Editing a nanobody against a cyanobacterial YcfA protein

The target is a YcfA family protein from Cyanophyceae: MGKLSKLVKYLLSRPPEARFEEISYVLEAFGYQETRVRGSHHAFENEQGEVIIIPKKGGKKVKRTYIEETIRLLDLENWQDEN

The starting binder is a nanobody, numbered sequentially along its chain: EVQLVESGGGVVQPGGSLRLSCAASGFTISDYNMHWVRQAPGKGPEWVSSILVVGGFLLYADSVKGRFTISRDNSKNTLYLQMNSLRPEDTALYYCARTSSGYWINLKDHSIFDYSSQGTLVTVSS

Co-folded model of the target and the binder:
Amino acid sequence: MGKLSKLVKYLLSRPPEARFEEISYVLEAFGYQETRVRGSHHAFENEQGEVIIIPKKGGKKVKRTYIEETIRLLDLENWQDEN
Amino acid sequence: EVQLVESGGGVVQPGGSLRLSCAASGFTISDYNMHWVRQAPGKGPEWVSSILVVGGFLLYADSVKGRFTISRDNSKNTLYLQMNSLRPEDTALYYCARTSSGYWINLKDHSIFDYSSQGTLVTVSS
Repeated sequence: MGKLSKLVKYLLSRPPEARFEEISYVLEAFGYQETRVRGSHHAFENEQGEVIIIPKKGGKKVKRTYIEETIRLLDLENWQDEN
Repeated sequence: EVQLVESGGGVVQPGGSLRLSCAASGFTISDYNMHWVRQAPGKGPEWVSSILVVGGFLLYADSVKGRFTISRDNSKNTLYLQMNSLRPEDTALYYCARTSSGYWINLKDHSIFDYSSQGTLVTVSS
């Protein structure tokens, strides 16, 4: 199981918090790039013009609410990590 | 009743400036993500700029970065687009639109706008 598949399974467990780099890695793997930062808010954008804003807590963490938004946006429940 | 009424369009020479206004009624403009969209003759809608509630981000299409500035005046419940260094390819019908505030938006999917203005024509020509 690769790094992406492990992180997706971790996020699907809906932990209270995840590290920002874990959220960023998954978003980037799905074609999002961090395009702007304002205070604790990080904006990620893909080529289809979709923007998701991820608030970073304490400079390191992302709360469950935004983990759940990432799961919903990327449809991770239905994502296939291998055939 | 929710309404968006735009103004400020007109004819300008290349290199000129215009400021578009979009007056909102029936809602508080600062509670919603607000957008400028344009549609050139014979083309589909093109997203231009947005001001987002979450994070206060100001977003611009690459074609207008550095030339256009989005802003709002909450005391007048009005959205603005300052357009500088105008080019003939900026010729279009410009309208403003609203979407619900949130942590996600698709800037290129104009079907998600819950209200839009009718548009004001900007023509850039000599």

Every structure here is computed, and every verdict on binding is a prediction drawn from those models, not a measurement.

The first variant changes the binder's Trp104, which rests against the target's Glu50 and Leu73, to Tyr. The edit leaves the nanobody a much stronger predicted binder. Tyrosine keeps both contacts and adds a hydrogen bond to Glu50, so a ring with a polar tip likely suits this partly charged, partly greasy spot. This variant becomes the template, the best design so far, on which further edits are made.

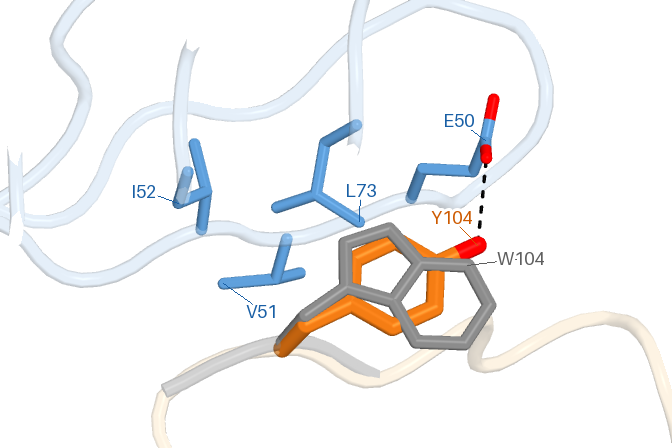
Trp104 to Tyr beside the target's Glu50 and Leu73, with the old side chain gray, the new one orange and target residues blue. Dashes in these pictures mark polar contacts in a single prediction; the text follows the consensus of the predictions, so the two can differ.

Next comes Tyr103 to Ile. The tyrosine pairs backbone to backbone with the target's Ile53, touches Ile53, Pro55 and Tyr66, and hydrogen-bonds to Tyr66. In this binder, the edit does not appreciably alter predicted binding, and the template stays. Isoleucine keeps the backbone pairing and trades Pro55 and the Tyr66 hydrogen bond for contact with Glu69, apparently an even exchange.

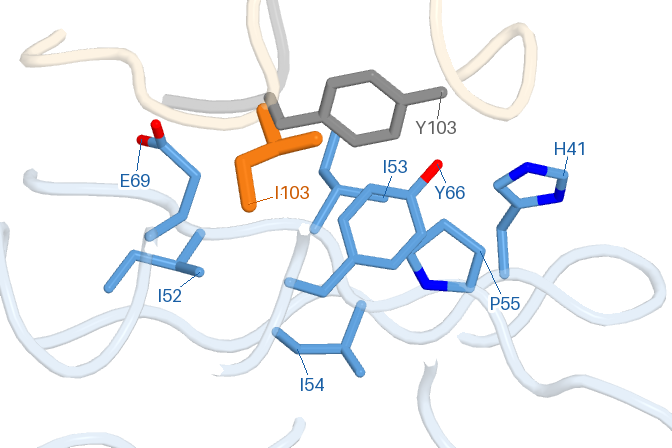
Tyr103 to Ile, with the target's Ile53, Pro55, Tyr66 and Glu69.

Phe57 to Trp is paired with Gly102 to Met. Phe57 nestles among the target's Arg36, Val37, Arg38, His41, Ala43 and Ile53, while Gly102 only grazes Ile53. The pair seems to diminish predicted affinity sharply. The binder can no longer be placed reliably, perhaps because of the added bulk, though either edit could be responsible.

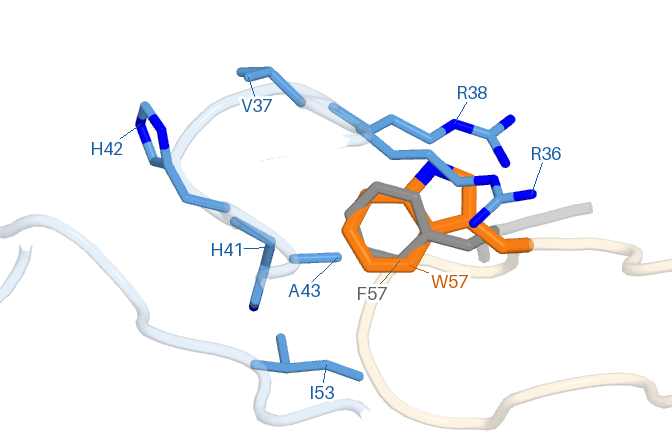
Phe57 to Trp among the target's Arg36, Arg38, His41 and Ile53.

Lys108 to Tyr replaces a residue that hydrogen-bonds to the backbone of the target's Glu47 and touches Gln48 and Gly49. Here's the takeaway: predicted binding improves, and Tyr108 joins the template. The hydrogen bond goes while the other contacts remain, suggesting that a flat ring lies against this turn better than a flexible lysine.

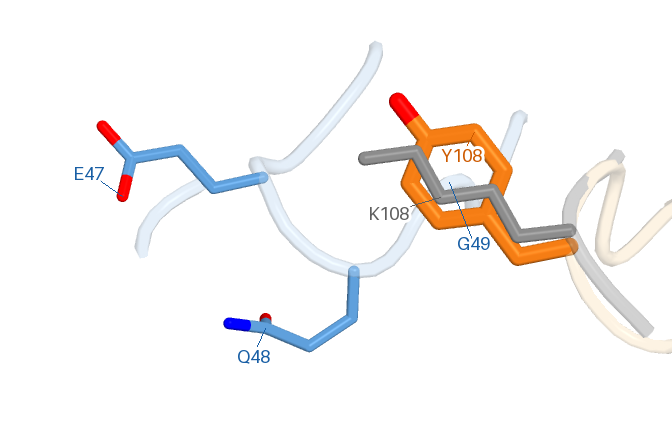
Lys108 to Tyr beside the target's Glu47, Gln48 and Gly49.

Another variant combines Phe57 to Met, in the target's patch around Arg38 and His41, with Leu107 to Ile. Leu107 pairs with the backbone of the target's Gly49 and leans on Val51. This variant's predicted affinity sinks far below the template's. No dependable binding mode emerges, so the loss of a ring at 57 and the altered branching at 107 both remain suspects.

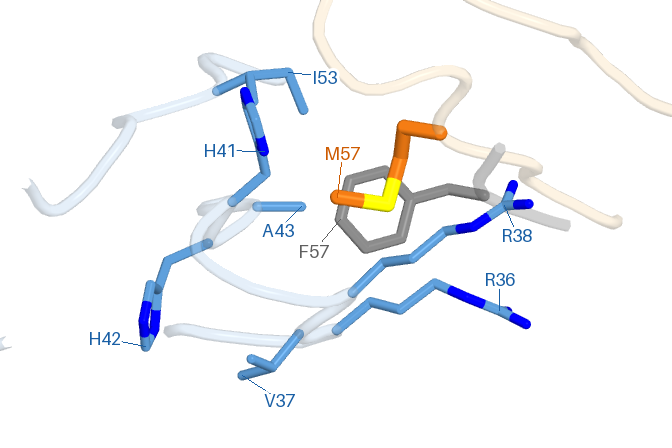
Phe57 to Met, with the target's Arg36, Arg38, His41 and Ile53.

Phe57 to Glu, alone, puts an acid where the ring touches the target's Arg36, Arg38 and their neighbors. With this edit, the modeled complex seems far more loosely bound, and its arrangement is uncertain. Despite the arginines, this patch probably wants a broad nonpolar surface more than an opposite charge.

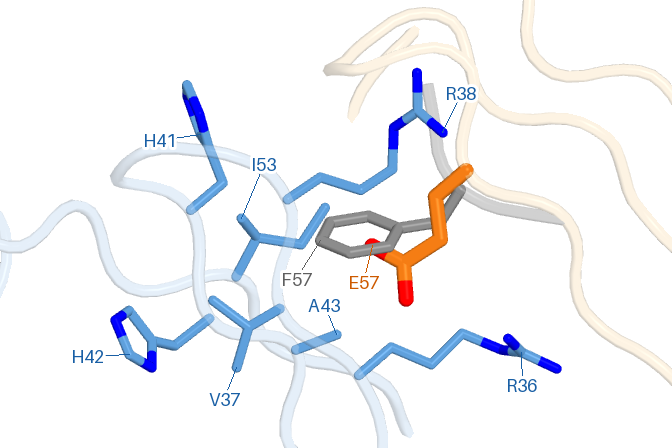
Phe57 to Glu, laid onto the template's pose near the target's Arg36 and Arg38.

Tyr104 to Ile comes with Ile105 to Gln. Tyr104 hydrogen-bonds to the target's Glu50 and touches Leu73, while Ile105 both contacts the target's Val51 and pairs with its backbone. The edits leave the nanobody a weaker predicted binder. Ile104 adds contacts with the target's Ile52 and Glu69 but lacks the hydrogen bond, and Gln105 keeps only the backbone pairing. The missing Glu50 bond is a plausible cause, though it is not isolated here.

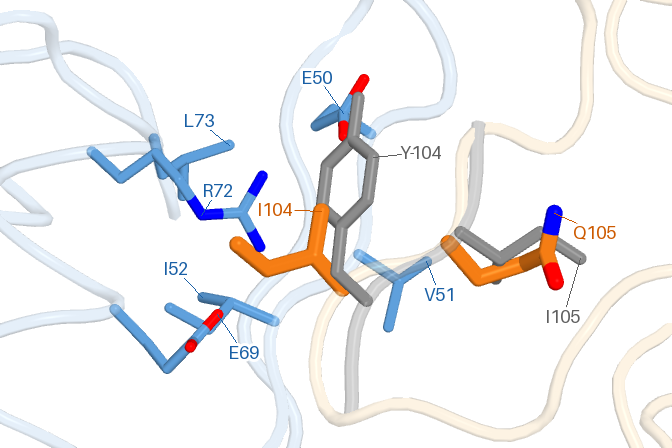
Tyr104 to Ile and Ile105 to Gln, with the target's Glu50, Val51 and Leu73.

The next edits are Tyr103 to Phe and Tyr108 to His. The first tyrosine touches the target's Ile53, Pro55 and Tyr66, and the second touches Gln48 and Gly49. In this binder, the pair greatly reduces predicted binding. Phe103 keeps the same contacts, His108 loses Gln48, and the binder's Leu59 picks up the target's Arg36. These modest shifts do not explain so large a drop.

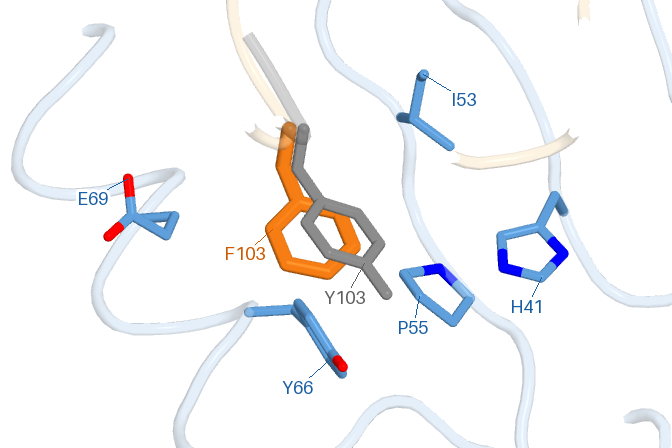
Tyr103 to Phe beside the target's Ile53, Pro55 and Tyr66.

Leu58 to Ile is tried with Asn106 to Phe. The backbone of Leu58 hydrogen-bonds to the target's Arg36, and Asn106 sits against the target's Glu50. Together the edits seem to diminish predicted affinity severely. The model offers no trustworthy placement. A ring at 106 may crowd the interface, but Ile58 could also contribute.

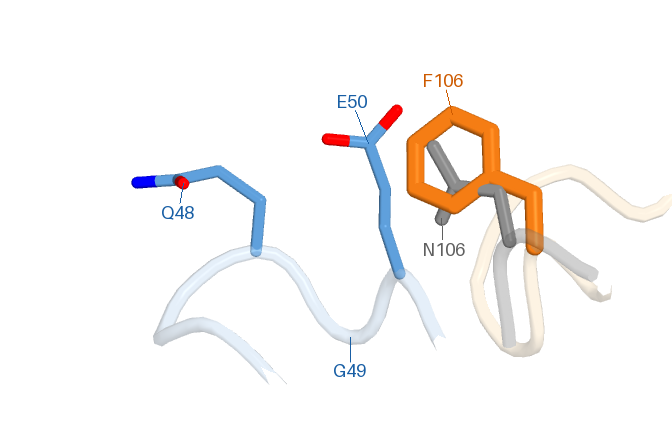
Asn106 to Phe near the target's Gln48, Gly49 and Glu50.

Asn106 to Asp keeps the shape of the residue touching the target's Glu50 but makes it negative. The takeaway here: predicted binding deteriorates. Aspartate still contacts Glu50, and the two nearby acids likely repel each other.

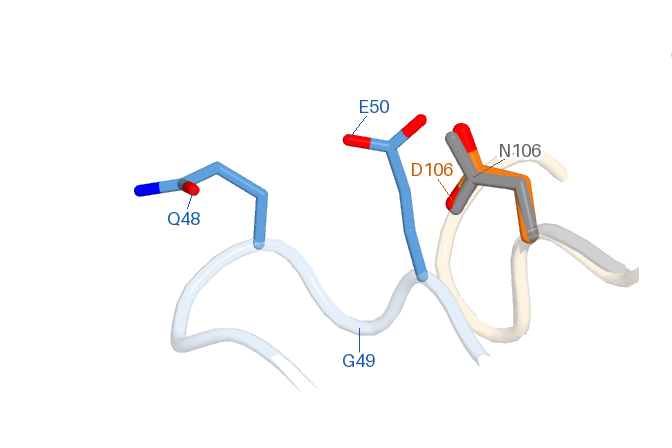
Asn106 to Asp beside the target's Glu50.

Gly102 to Ser and Asn106 to His alter a faint contact with the target's Ile53 and a firmer one with Glu50, respectively. This variant's modeled affinity probably sinks below the template's. Ser102 finds no lasting partner, while His106 stays on Glu50. Elsewhere, the binder's Ile105 loses its packing against Val51, although its Leu59 gains Arg36 and its Tyr103 hydrogen-bonds to Tyr66. These mixed changes single out neither edit.

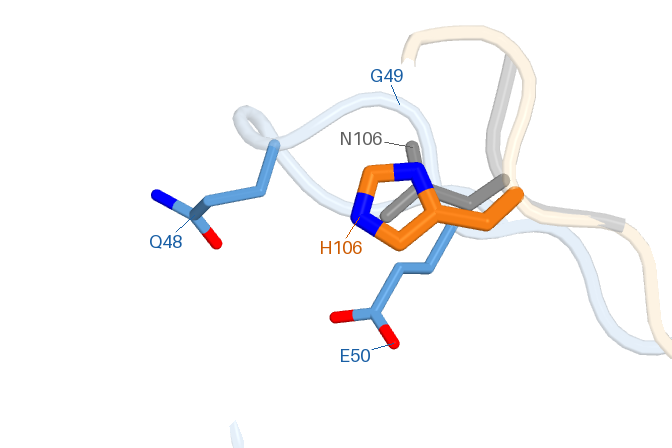
Asn106 to His, with the target's Gln48, Gly49 and Glu50.

Two earlier edits now meet: Tyr103 to Ile and Ile105 to Gln. In the template, Tyr103 lies against the target's Ile53, Pro55 and Tyr66, and Ile105 against the target's Val51. With both edits, the modeled complex seems more tightly bound, and both enter the template. The two backbone pairings survive. Ile103 gives up Pro55 but reaches Glu69 and Leu73 on the target's helix, Gln105 stops packing against Val51, and the binder's Leu59 gains Arg36. Ile103 alone is neutral in an earlier template, and Gln105 appears in a weaker variant, so the benefit may depend on the combination or its surroundings.

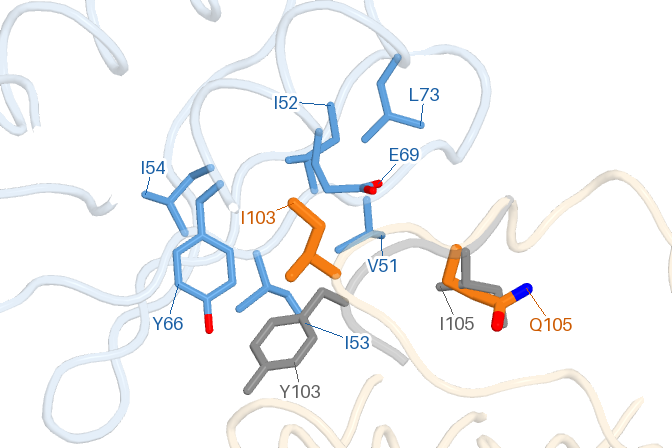
Tyr103 to Ile and Ile105 to Gln, with the target's Val51, Ile53, Tyr66, Glu69 and Leu73.

Gly56 to Lys accompanies Asn106 to Ser. The glycine just brushes the target's Arg38, and the asparagine rests on Glu50. The edits leave the nanobody a much weaker predicted binder. It docks differently, and neither new residue holds a consistent contact. A long, positive lysine near Arg38 may be unwelcome, or serine may be too short to stand in for asparagine.

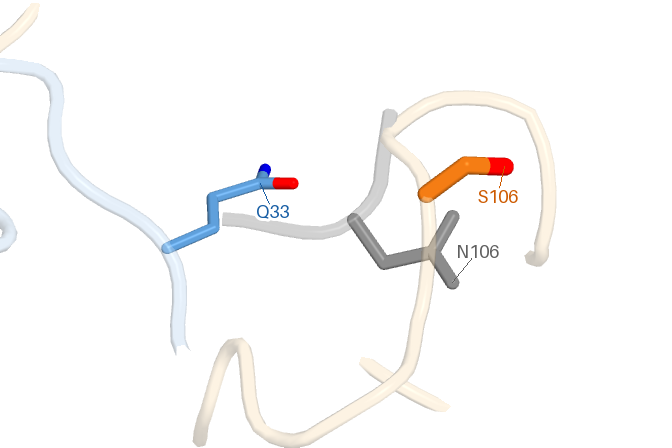
Asn106 to Ser near the target's Gln33, with the template laid onto the variant's pose.

Leu107 to Val shortens a residue that touches the target's Gly49 and Val51 and pairs with the Gly49 backbone. In this binder, the edit sharply reduces predicted binding. Valine keeps both interactions with Gly49 but loses Val51, suggesting that leucine's extra reach matters.

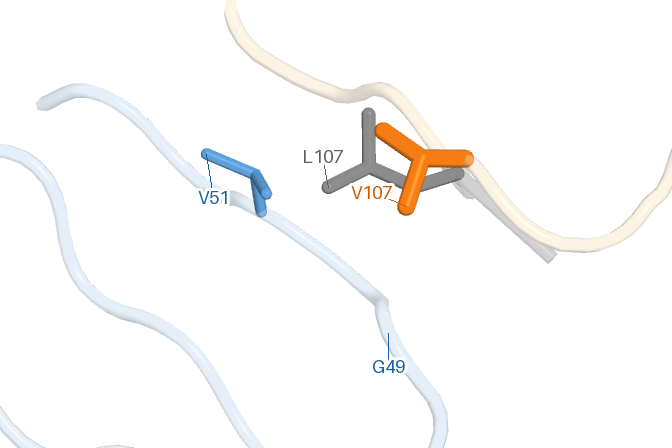
Leu107 to Val beside the target's Gly49 and Val51.

Tyr104 to Arg is combined with Gln105 to Val. The tyrosine engages the target's Glu50 and Leu73, and the glutamine pairs with the Val51 backbone. The edits seem to diminish predicted affinity greatly. Arg104 leaves Glu50, touches Ile52 and Leu73, and forms a salt bridge with Glu69, but lies near the target's positive Arg72. Val105 adds packing against Val51, and the binder's Ile103 swaps Leu73 for Ile52. Repulsion and the lost hydrogen bond may outweigh the salt bridge, although valine's share is unknown.

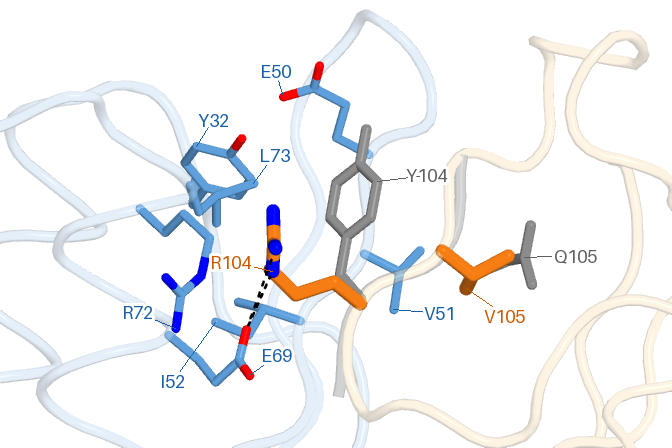
Tyr104 to Arg and Gln105 to Val, with the target's Glu50, Val51, Glu69 and Arg72.

Asn106 to Trp puts a double ring in place of the small amide against the target's Glu50. Here the takeaway is that predicted binding deteriorates steeply. The binder has no convincing position on the target, possibly because tryptophan is too large for this site.

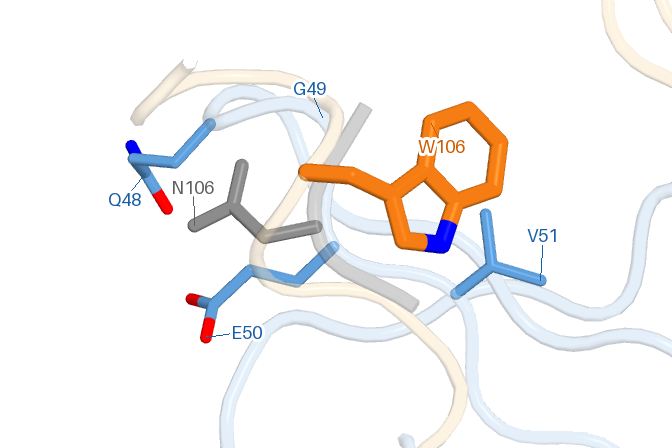
Asn106 to Trp, laid onto the template's pose near the target's Gly49 and Glu50.

The best design overall carries Tyr103 to Ile, Trp104 to Tyr, Ile105 to Gln and Lys108 to Tyr. Its interface is modeled with confidence, and it is predicted to bind far better than the start.

Its sequence is: EVQLVESGGGVVQPGGSLRLSCAASGFTISDYNMHWVRQAPGKGPEWVSSILVVGGFLLYADSVKGRFTISRDNSKNTLYLQMNSLRPEDTALYYCARTSSGIYQNLYDHSIFDYSSQGTLVTVSS

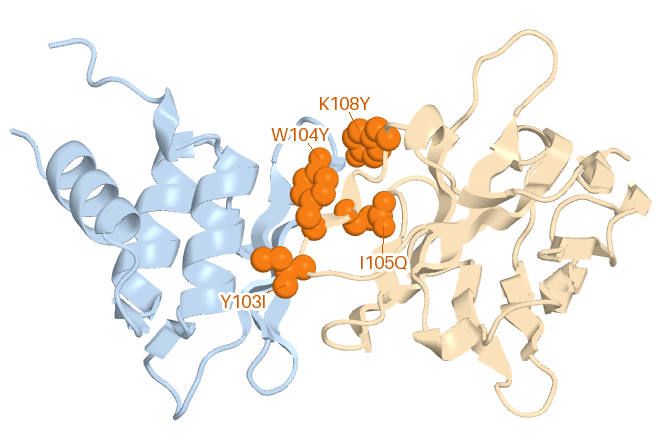
The final complex, with the target pale blue, the binder pale orange and the side chains that differ from the start as orange spheres.

For this target, the predictions favor a binder loop whose backbone at 103, 105 and 107 pairs with the target's Ile53, Val51 and Gly49. Along that loop, they favor Ile103 against the target's helix in combination with Gln105, a hydrogen-bonding tyrosine at 104, a small neutral asparagine at 106, a leucine at 107 long enough to reach Val51, and a tyrosine ring at 108. The binder's Phe57 appears to be a second anchor, spanning the target's patch around Arg36, Arg38 and His41.

They disfavor acids at binder positions 57 and 106, a bulky ring at 106 and a shorter side chain at 107. Other replacements for Phe57 or Tyr104, and substitutions for Gly56 or Gly102, also fare poorly, though that evidence comes only from paired edits.